# Fitting a minibinder to an alphaproteobacterial transposase

An exposed strand and a patch of nonpolar side chains ask different things of a partner: the strand offers backbone hydrogen bonds, while the patch needs side chains of complementary shape. This site, on a transposase from Alphaproteobacteria, presents both, with charged residues at its edge. The starting binder has 88 residues, forming a strand and three helices.

Target sequence: MADIKLTRLPDRTPVKLTISIAPDLHLALVDYAAIYQQAYGDEQAITDLVPHMLAAFLASDRGFAKARDGLERRKL

Starting binder: SNNIRLTYPASERDKHGKTLKEQMEDWVRYVARKNGADSEASIVKAVTDAIDKHFEEAGETPASKIAKEVTIAAMAAVARELVAKMNQ

This is the structural model for those sequences.
């Protein structure tokens, strides 16, 4: 009769975003990574810089941020 | 090869519990709703136009042009995924 409550496993499933880009854009990203390294002293792989660019874009859209906050508060 | 496929880890969550991919999906839905766009072509156009306008207003540099093009490619890919999911 003992009820064993399963501990929820940590979410270890990778979540991936895949995009296809033209070779010229890929070469430009390589150049961007080199500029980033020179400006900040930190080596960053292209696979890290792209999520950073996307996150920065999303953070910069104030209309979206307001829409997210307004919707979330209304539901609470 | 002609096109390069880039795959990014997107499992980290923000303070609202959303991964980067989920945030991108929400943003695409937000833009589509704001523009009354409901087809793949109209949603991709609305997304592209919103990104173009954002970077125009910020002032274009070589670095920001790269960020713009990457952002368009990524959001268009997300938009196509969302439309495919709705049409199942």
């Amino acid at each position: 009769m003992a009820d064993i409550k399963l501990t929820r496993l940590p979410d270890r499933t990778p979540v991936k975003l895949t995009i296809s880009i033209a070779p010229d854009l890929h070469l430009a990203l390589v150049d961007y990574a080199a500029i980033y390294q020179q400006a900040y002293g930190d080596e960053q792989a292209i696979t890290d810089l792209v999520p950073h660019m996307l996150a920065a874009f999303l953070a910069s859209d104030r209309g979206f941020a307001k829409a997210r906050d307004g919707l979330e508060r209304r539901k609470l | 090869s002609n096109n390069i496929r880039l795959t990014y880890p997107a499992s980290e969550r923000d303070k609202h519990g959303k991964t980067l991919k989920e945030q991108m999906e929400d943003w695409v839905r937000y833009v589509a709703r704001k523009n009354g766009a409901d087809s793949e072509a109209s949603i991709v156009k609305a997304v592209t136009d919103a990104i173009d306008k954002h970077f125009e207003e910020a002032g274009e540099t070589p670095a920001s042009k790269i960020a713009k093009e990457v952002t368009i490619a990524a959001m268009a890919a997300v938009a196509r995924e969302l439309v495919a999911k709705m049409n199942q």

All structures and outcomes here are computed, and none has been checked by experiment. Each variant is made from and compared with the incumbent, the best design so far.

## A10Q + D14S + A73P

This variant is predicted to be neutral, so the starting design remains the incumbent. Binder loop residue 10 and helix residue 73 only graze the target before and after mutation. Ser14 gives up the salt bridge that the binder's Asp14 makes with target Arg68, suggesting that this ion pair is dispensable.

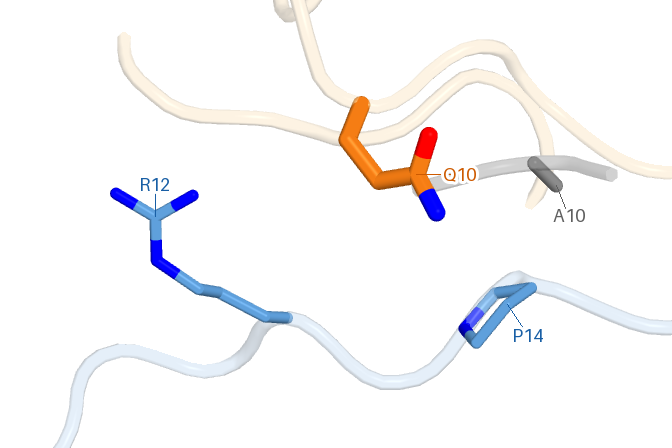
A10Q near target Arg12 and Pro14, with the old binder overlaid on the new pose, the old side chain gray, the new one orange and target residues blue. Only one of the repeated predictions is pictured each time, with dashes for its possible hydrogen bonds; the description keeps to bonds found in a majority of the models.

## P9Y + W27I + I51W

These mutations are predicted to destabilize the complex severely and are discarded. In the binder's first helix, Trp27 covers target Phe57, Leu58 and Phe64 and hydrogen-bonds to Asp61. The smaller isoleucine reaches only Phe64, a plausible source of the loss. Binder Tyr9 picks up target Arg12, and Trp51 keeps the contact with target Phe57, but neither is tested alone.

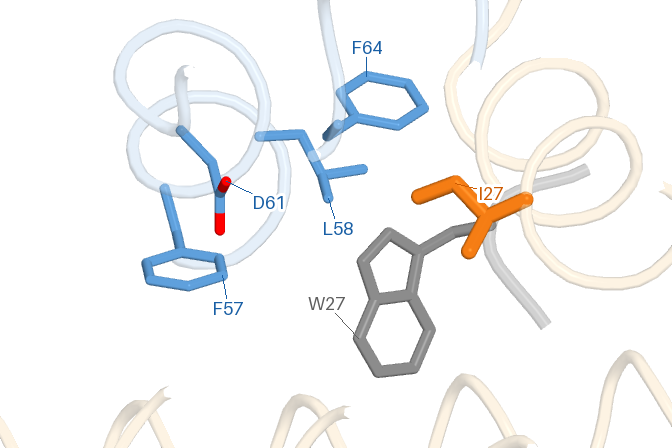
W27I with target Phe57, Leu58, Asp61 and Phe64.

## N3L + L20Y + H54E + V78L

The modelled interaction gets much weaker, and the incumbent stays. Binder Leu20 fits against target Pro51, Leu54 and Ala55, whereas the bulkier tyrosine retains only Ala55. In the second helix, Glu54 loses the histidine's hydrogen bond to target Ser60. These losses may outweigh the new packing of binder Leu3 and Leu78 on the target strand.

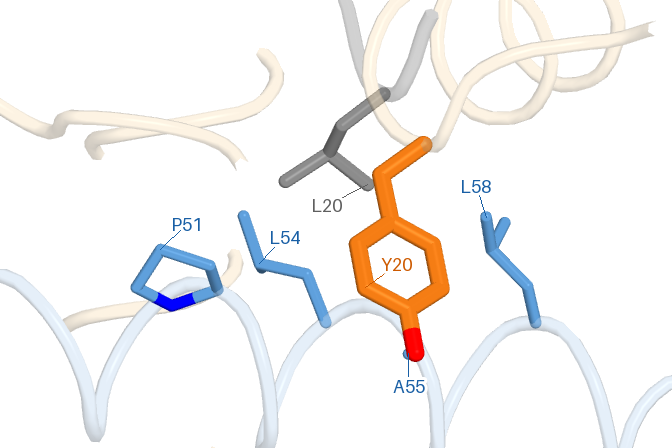
L20Y with target Pro51, Leu54, Ala55 and Leu58.

## D14Y + H54M + A74E

The predicted loss is large, and the variant is rejected. No reliable pose emerges, so only the old contacts offer clues. Binder Ala74 faces target Ile19 and Leu54, where a glutamate would probably bury a charge. The other mutations remove the side chains that bond to target Arg68 and Ser60.

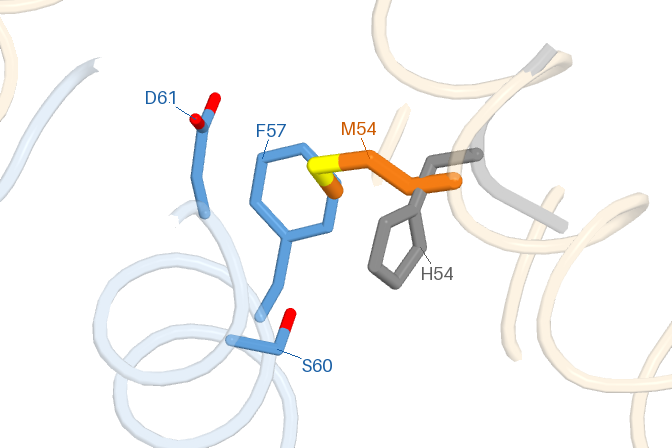
H54M, overlaid on the earlier design's pose, with target Phe57, Ser60 and Asp61.

## D26E + Y30E + F55H + E69N

Predicted binding is essentially unchanged, and the incumbent stands. Binder Glu26 stays on target Phe64 and adds a salt bridge to Arg68. Glu30 keeps target Ala67 but loses the tyrosine's contacts with Gly63 and Phe64. Binder His55 lets go of target Phe57, while Asn69 still meets target Leu25. Gains and losses may cancel.

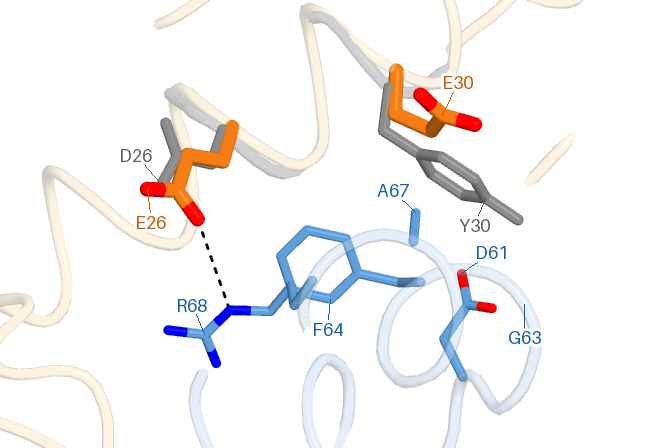
Y30E and D26E with target Gly63, Phe64, Ala67 and Arg68.

## N2D + R5K + A10S + D26S

This set is also predicted to be neutral and is not kept. Binder positions 2, 5 and 10 make only glancing contacts with either side chain. Ser26 still rests on target Phe64, so that contact apparently needs no acid.

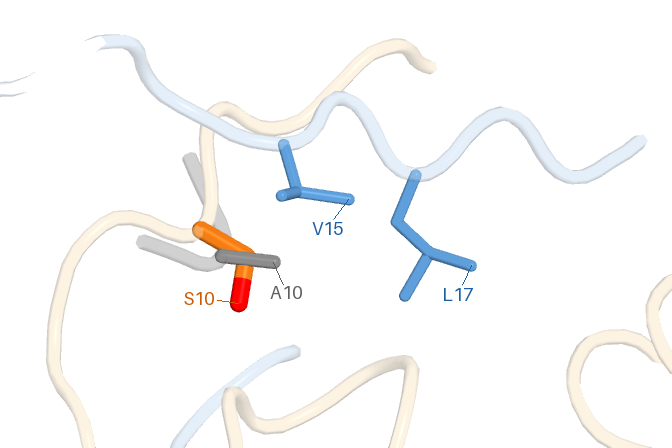
A10S with target Val15 and Leu17.

## I4V + A10L + W27Y

These mutations are predicted to boost binding, and the variant becomes the incumbent. Binder Val4 and Leu10 form backbone hydrogen bonds with target Ile21 and Val15, respectively, and the leucine reaches Leu17 and Pro51, which alanine did not. Binder Tyr27 retains the tryptophan's three nonpolar partners but loses the bond to target Asp61. Better strand pairing is a likely explanation, though no mutation is isolated.

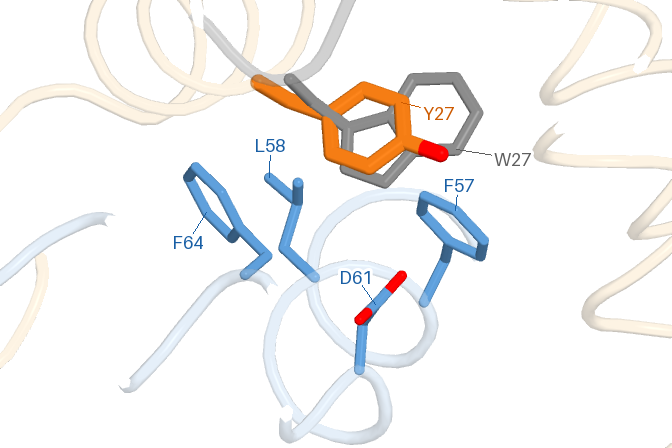
W27Y with target Phe57, Leu58, Asp61 and Phe64.

## L10F + Y27R + A74L + E81L

This combination is predicted to be strongly deleterious and is dropped. With no trustworthy pose, the cause is uncertain. Arg27 would bring a binder charge onto target Phe57, Leu58 and Phe64, while the enlarged binder residues 10 and 74 may crowd target Leu17 and Leu54, respectively. The binder's former Glu81 had little contact to lose.

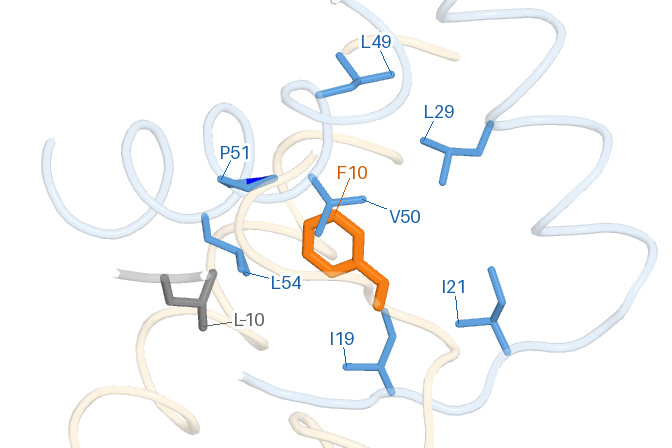
L10F, overlaid on the earlier design's pose, with target Ile19, Val50, Pro51 and Leu54.

## Y8W + Y27L + Y30I

The result is a large predicted loss, leaving the incumbent in place. On the binder strand, Trp8 keeps the tyrosine's contacts and adds packing and a hydrogen bond at target Thr47. Leu27 keeps its three partners, but Ile30 loses target Gly63, and binder Met75 leaves target Phe57 and Leu58. Removing two rings may loosen the helical interface, although the contacts only partly explain so large an effect.

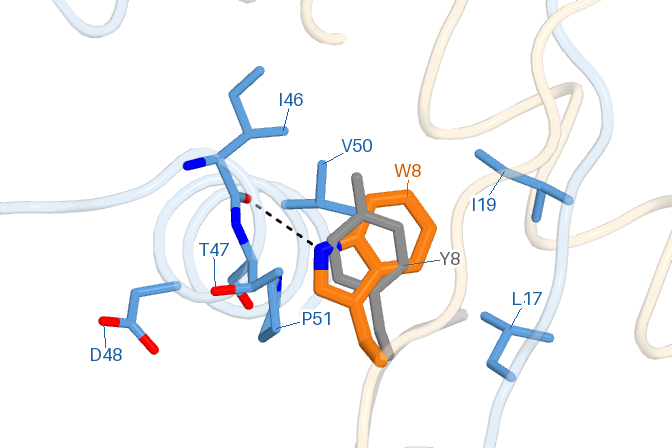
Y8W with target Leu17, Ile19, Thr47, Val50 and Pro51.

## Q23E + A63E + V70I + T71V

The variant is predicted to be neutral and is set aside. In the binder's third helix, Ile70 adds target Leu29 to the valine's contacts, and Val71 occupies the threonine's place against target Leu54 and Phe57. The two glutamates change no partners. Binder Asp14 loses its salt bridge, again with no net cost.

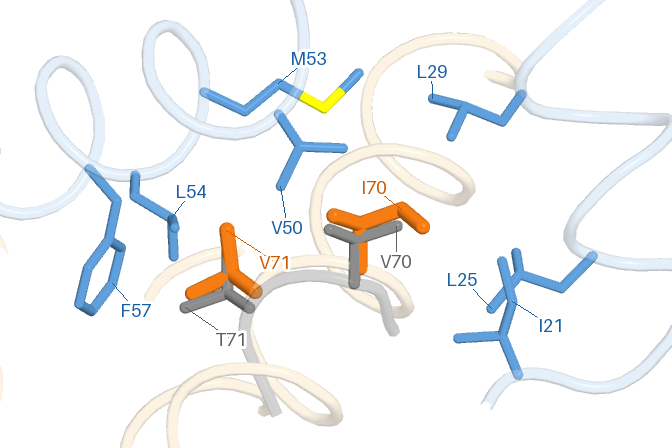
V70I and T71V with target Leu25, Leu29, Val50, Met53, Leu54 and Phe57.

## V4L + Y8F + L10A

The modelled interaction is about as strong as before, so the incumbent stays. The pose shifts, however. Binder residue 4 now pairs with target Ile19 instead of Ile21, and residue 8 with Val15 instead of Leu17. Binder Ala10 loses steady contact, but Leu4 packs on target Ile19, Ile21, Ile46 and Val50. The strand seems able to slide by two residues and find an equivalent fit.

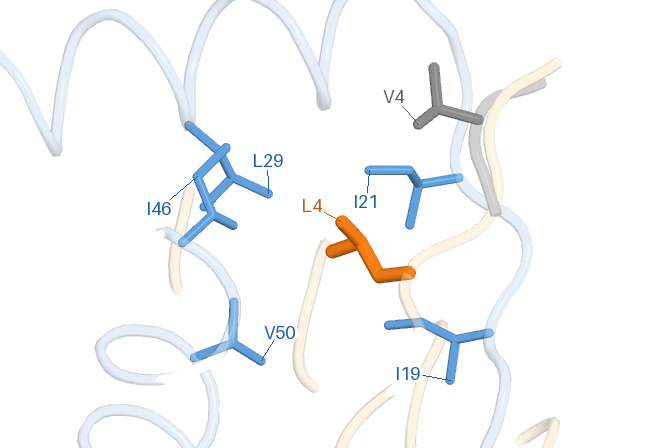
V4L, with the old binder overlaid on the new pose, beside target Ile19, Ile21, Ile46 and Val50.

## L10F + Q23R + V78T

These mutations are predicted to diminish binding and are not retained. Binder Phe10 keeps the leucine's contacts and adds packing on target Val15 and Leu54. However, Arg23 puts a positive binder charge beside target Arg68, and the more polar Thr78 nearly loses target Leu17. Either could offset the added packing.

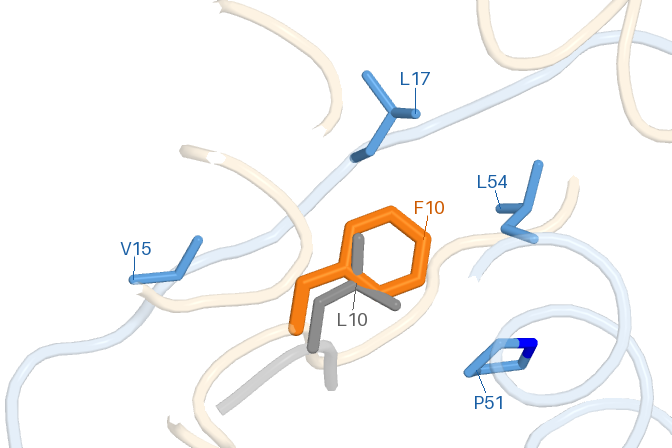
L10F with target Val15, Leu17, Pro51 and Leu54.

## H16R + Y30W + E81S

No clear predicted gain or loss follows, and the incumbent holds. Unlike the histidine, binder Arg16 forms salt bridges with target Asp69 and Glu72, but it also approaches Arg68, so attraction and repulsion may balance. Binder Trp30 reproduces the tyrosine's contacts, and Ser81 gives up only a faint one.

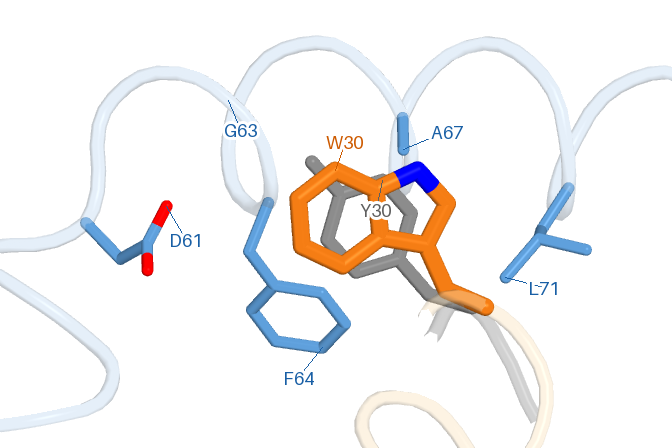
Y30W with target Gly63, Phe64 and Ala67.

## L10Y + Q23E + D26E

This variant is predicted to destabilize the complex and is rejected. Both new binder glutamates form salt bridges with target Arg68. Binder Tyr10, however, loses the leucine's backbone bond and packing, and Val4 switches from target Ile21 to Ile19. Since Q23E and D26E each appeared in neutral variants, the tyrosine is the likelier culprit.

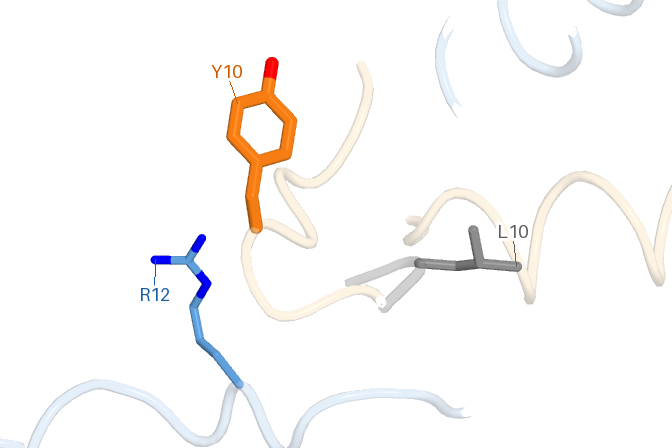
L10Y, with the old binder overlaid on the new pose, near target Arg12.

## P9Y + K18N + R29L + A67I

This set is predicted to be beneficial and becomes the incumbent. At the end of the binder strand, Tyr9 packs on target Lys16, which proline only brushed. Binder Ile67 offers target Met53 a larger nonpolar side chain, while positions 18 and 29 still make no steady contact. Either packing change could help. P9Y also belonged to a much weaker variant, so its value cannot be separated from its companions.

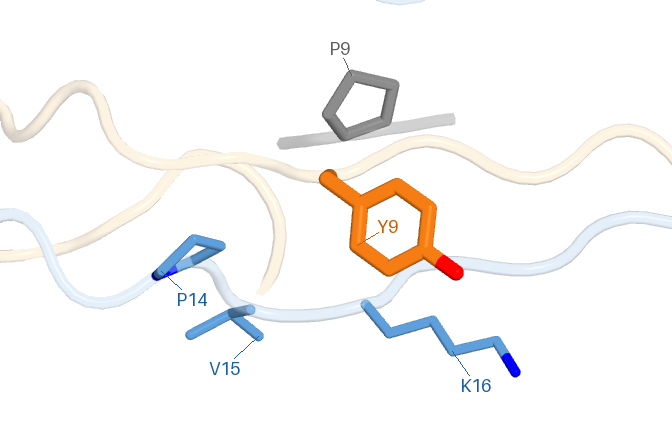
P9Y with target Pro14, Val15 and Lys16.

## N18F + Y30I + V78Q

The modelled interaction gets weaker, and the variant is discarded. Binder Ile30 trades target Gly63 for Arg68, Gln78 loses a slight contact with target Leu17, and Phe18 scarcely reaches the target. Both variants carrying Ile30 fare poorly, whereas glutamate and tryptophan were tolerated, perhaps because a β-branched residue suits this helix position badly.

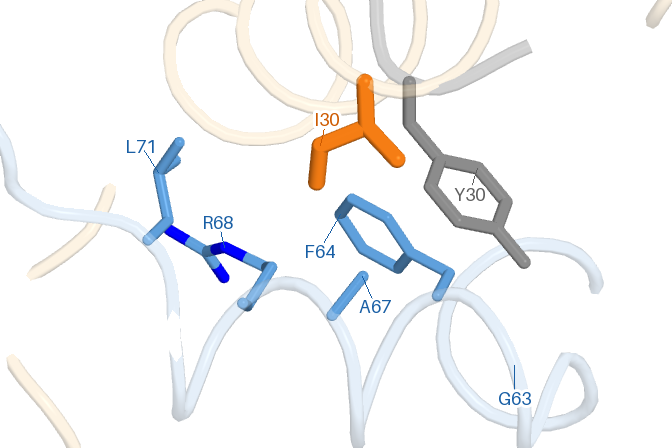
Y30I with target Gly63, Phe64, Ala67 and Arg68.

## D14A + Q23V + Y27W + I67L

The outcome is a predicted loss, so the incumbent remains. Binder Trp27 restores the hydrogen bond to target Asp61, Val23 packs on target Leu58, Phe64 and Arg68, and Leu67 keeps target Met53. Ala14 loses the salt bridge to target Arg68, but binder Asp26 forms one instead. These contacts do not readily explain the decline.

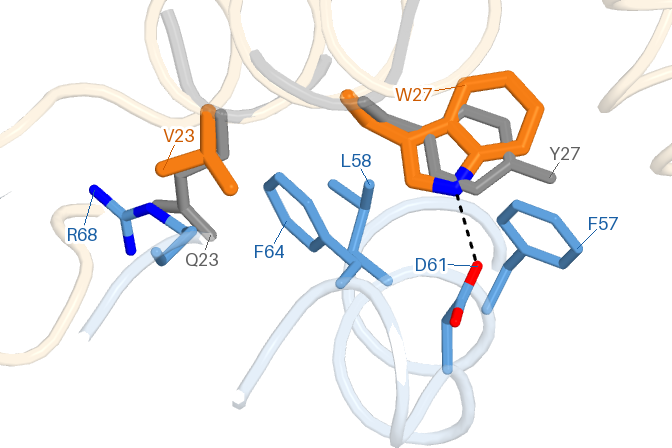
Y27W and Q23V with target Phe57, Leu58, Asp61, Phe64 and Arg68.

## Y8L + K68R + A73V

These mutations are predicted to stabilize the complex and are carried forward. Binder Leu8 touches fewer residues than the tyrosine, but keeps the backbone bond to target Leu17 and the packing on Ile19 and Val50. Binder Val73 now reaches target Ile19, and Ala77 and Val78 settle on target Leu17. The smaller residue 8 may let the third helix approach the target strand. Binder position 68 still has no steady partner.

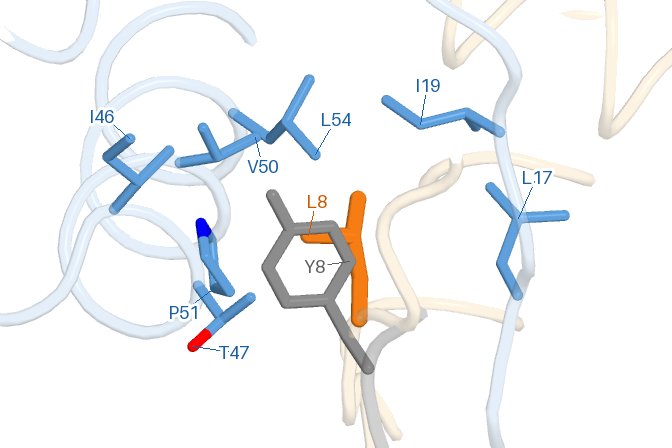
Y8L with target Leu17, Ile19, Thr47, Val50 and Pro51.

## What this target wants from a binder

The best design combines I4V + A10L + W27Y, P9Y + K18N + R29L + A67I and Y8L + K68R + A73V. It has a confidently modelled interface and is predicted to bind far better than the start.

Final binder: SNNVRLTLYLSERDKHGNTLKEQMEDYVLYVARKNGADSEASIVKAVTDAIDKHFEEAGETPASKIIREVTIVAMAAVARELVAKMNQ

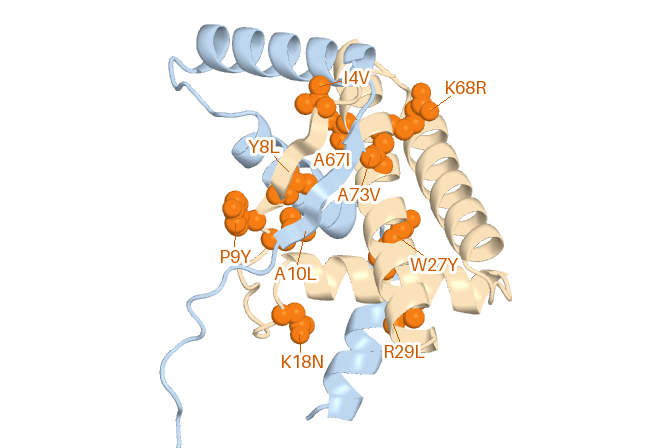
The final complex, with the target pale blue, the binder pale orange and side chains that differ from the start as orange spheres.

The predictions favor a paired strand with aliphatic side chains. Binder Val4, Leu6, Leu8 and Leu10 make backbone hydrogen bonds to target Ile21, Ile19, Leu17 and Val15, respectively, while Tyr9 packs on target Lys16. Aromatic residues at binder position 10 appear only in weaker variants.

On the helical face, the predictions favor an aromatic residue, preferably tyrosine, at binder position 27, against target Phe57, Leu58 and Phe64. They also favor keeping binder Leu20 on target Pro51, Leu54 and Ala55, and binder His54 bonded to target Ser60. The third helix supplies nonpolar packing: Ile67 on target Met53, Val73 on target Ile19, a small Ala74 on target Leu54 and Val78 on target Leu17.

Because mutations were tested in groups, these preferences are inferences. The predictions argue against bulk or charge at binder position 74, aliphatic or charged residues at 27, isoleucine at 30 and polar residues at 78. Extra salt bridges around target Arg68 bring no net predicted gain in these variants, so the models favor attending first to strand pairing and nonpolar fit.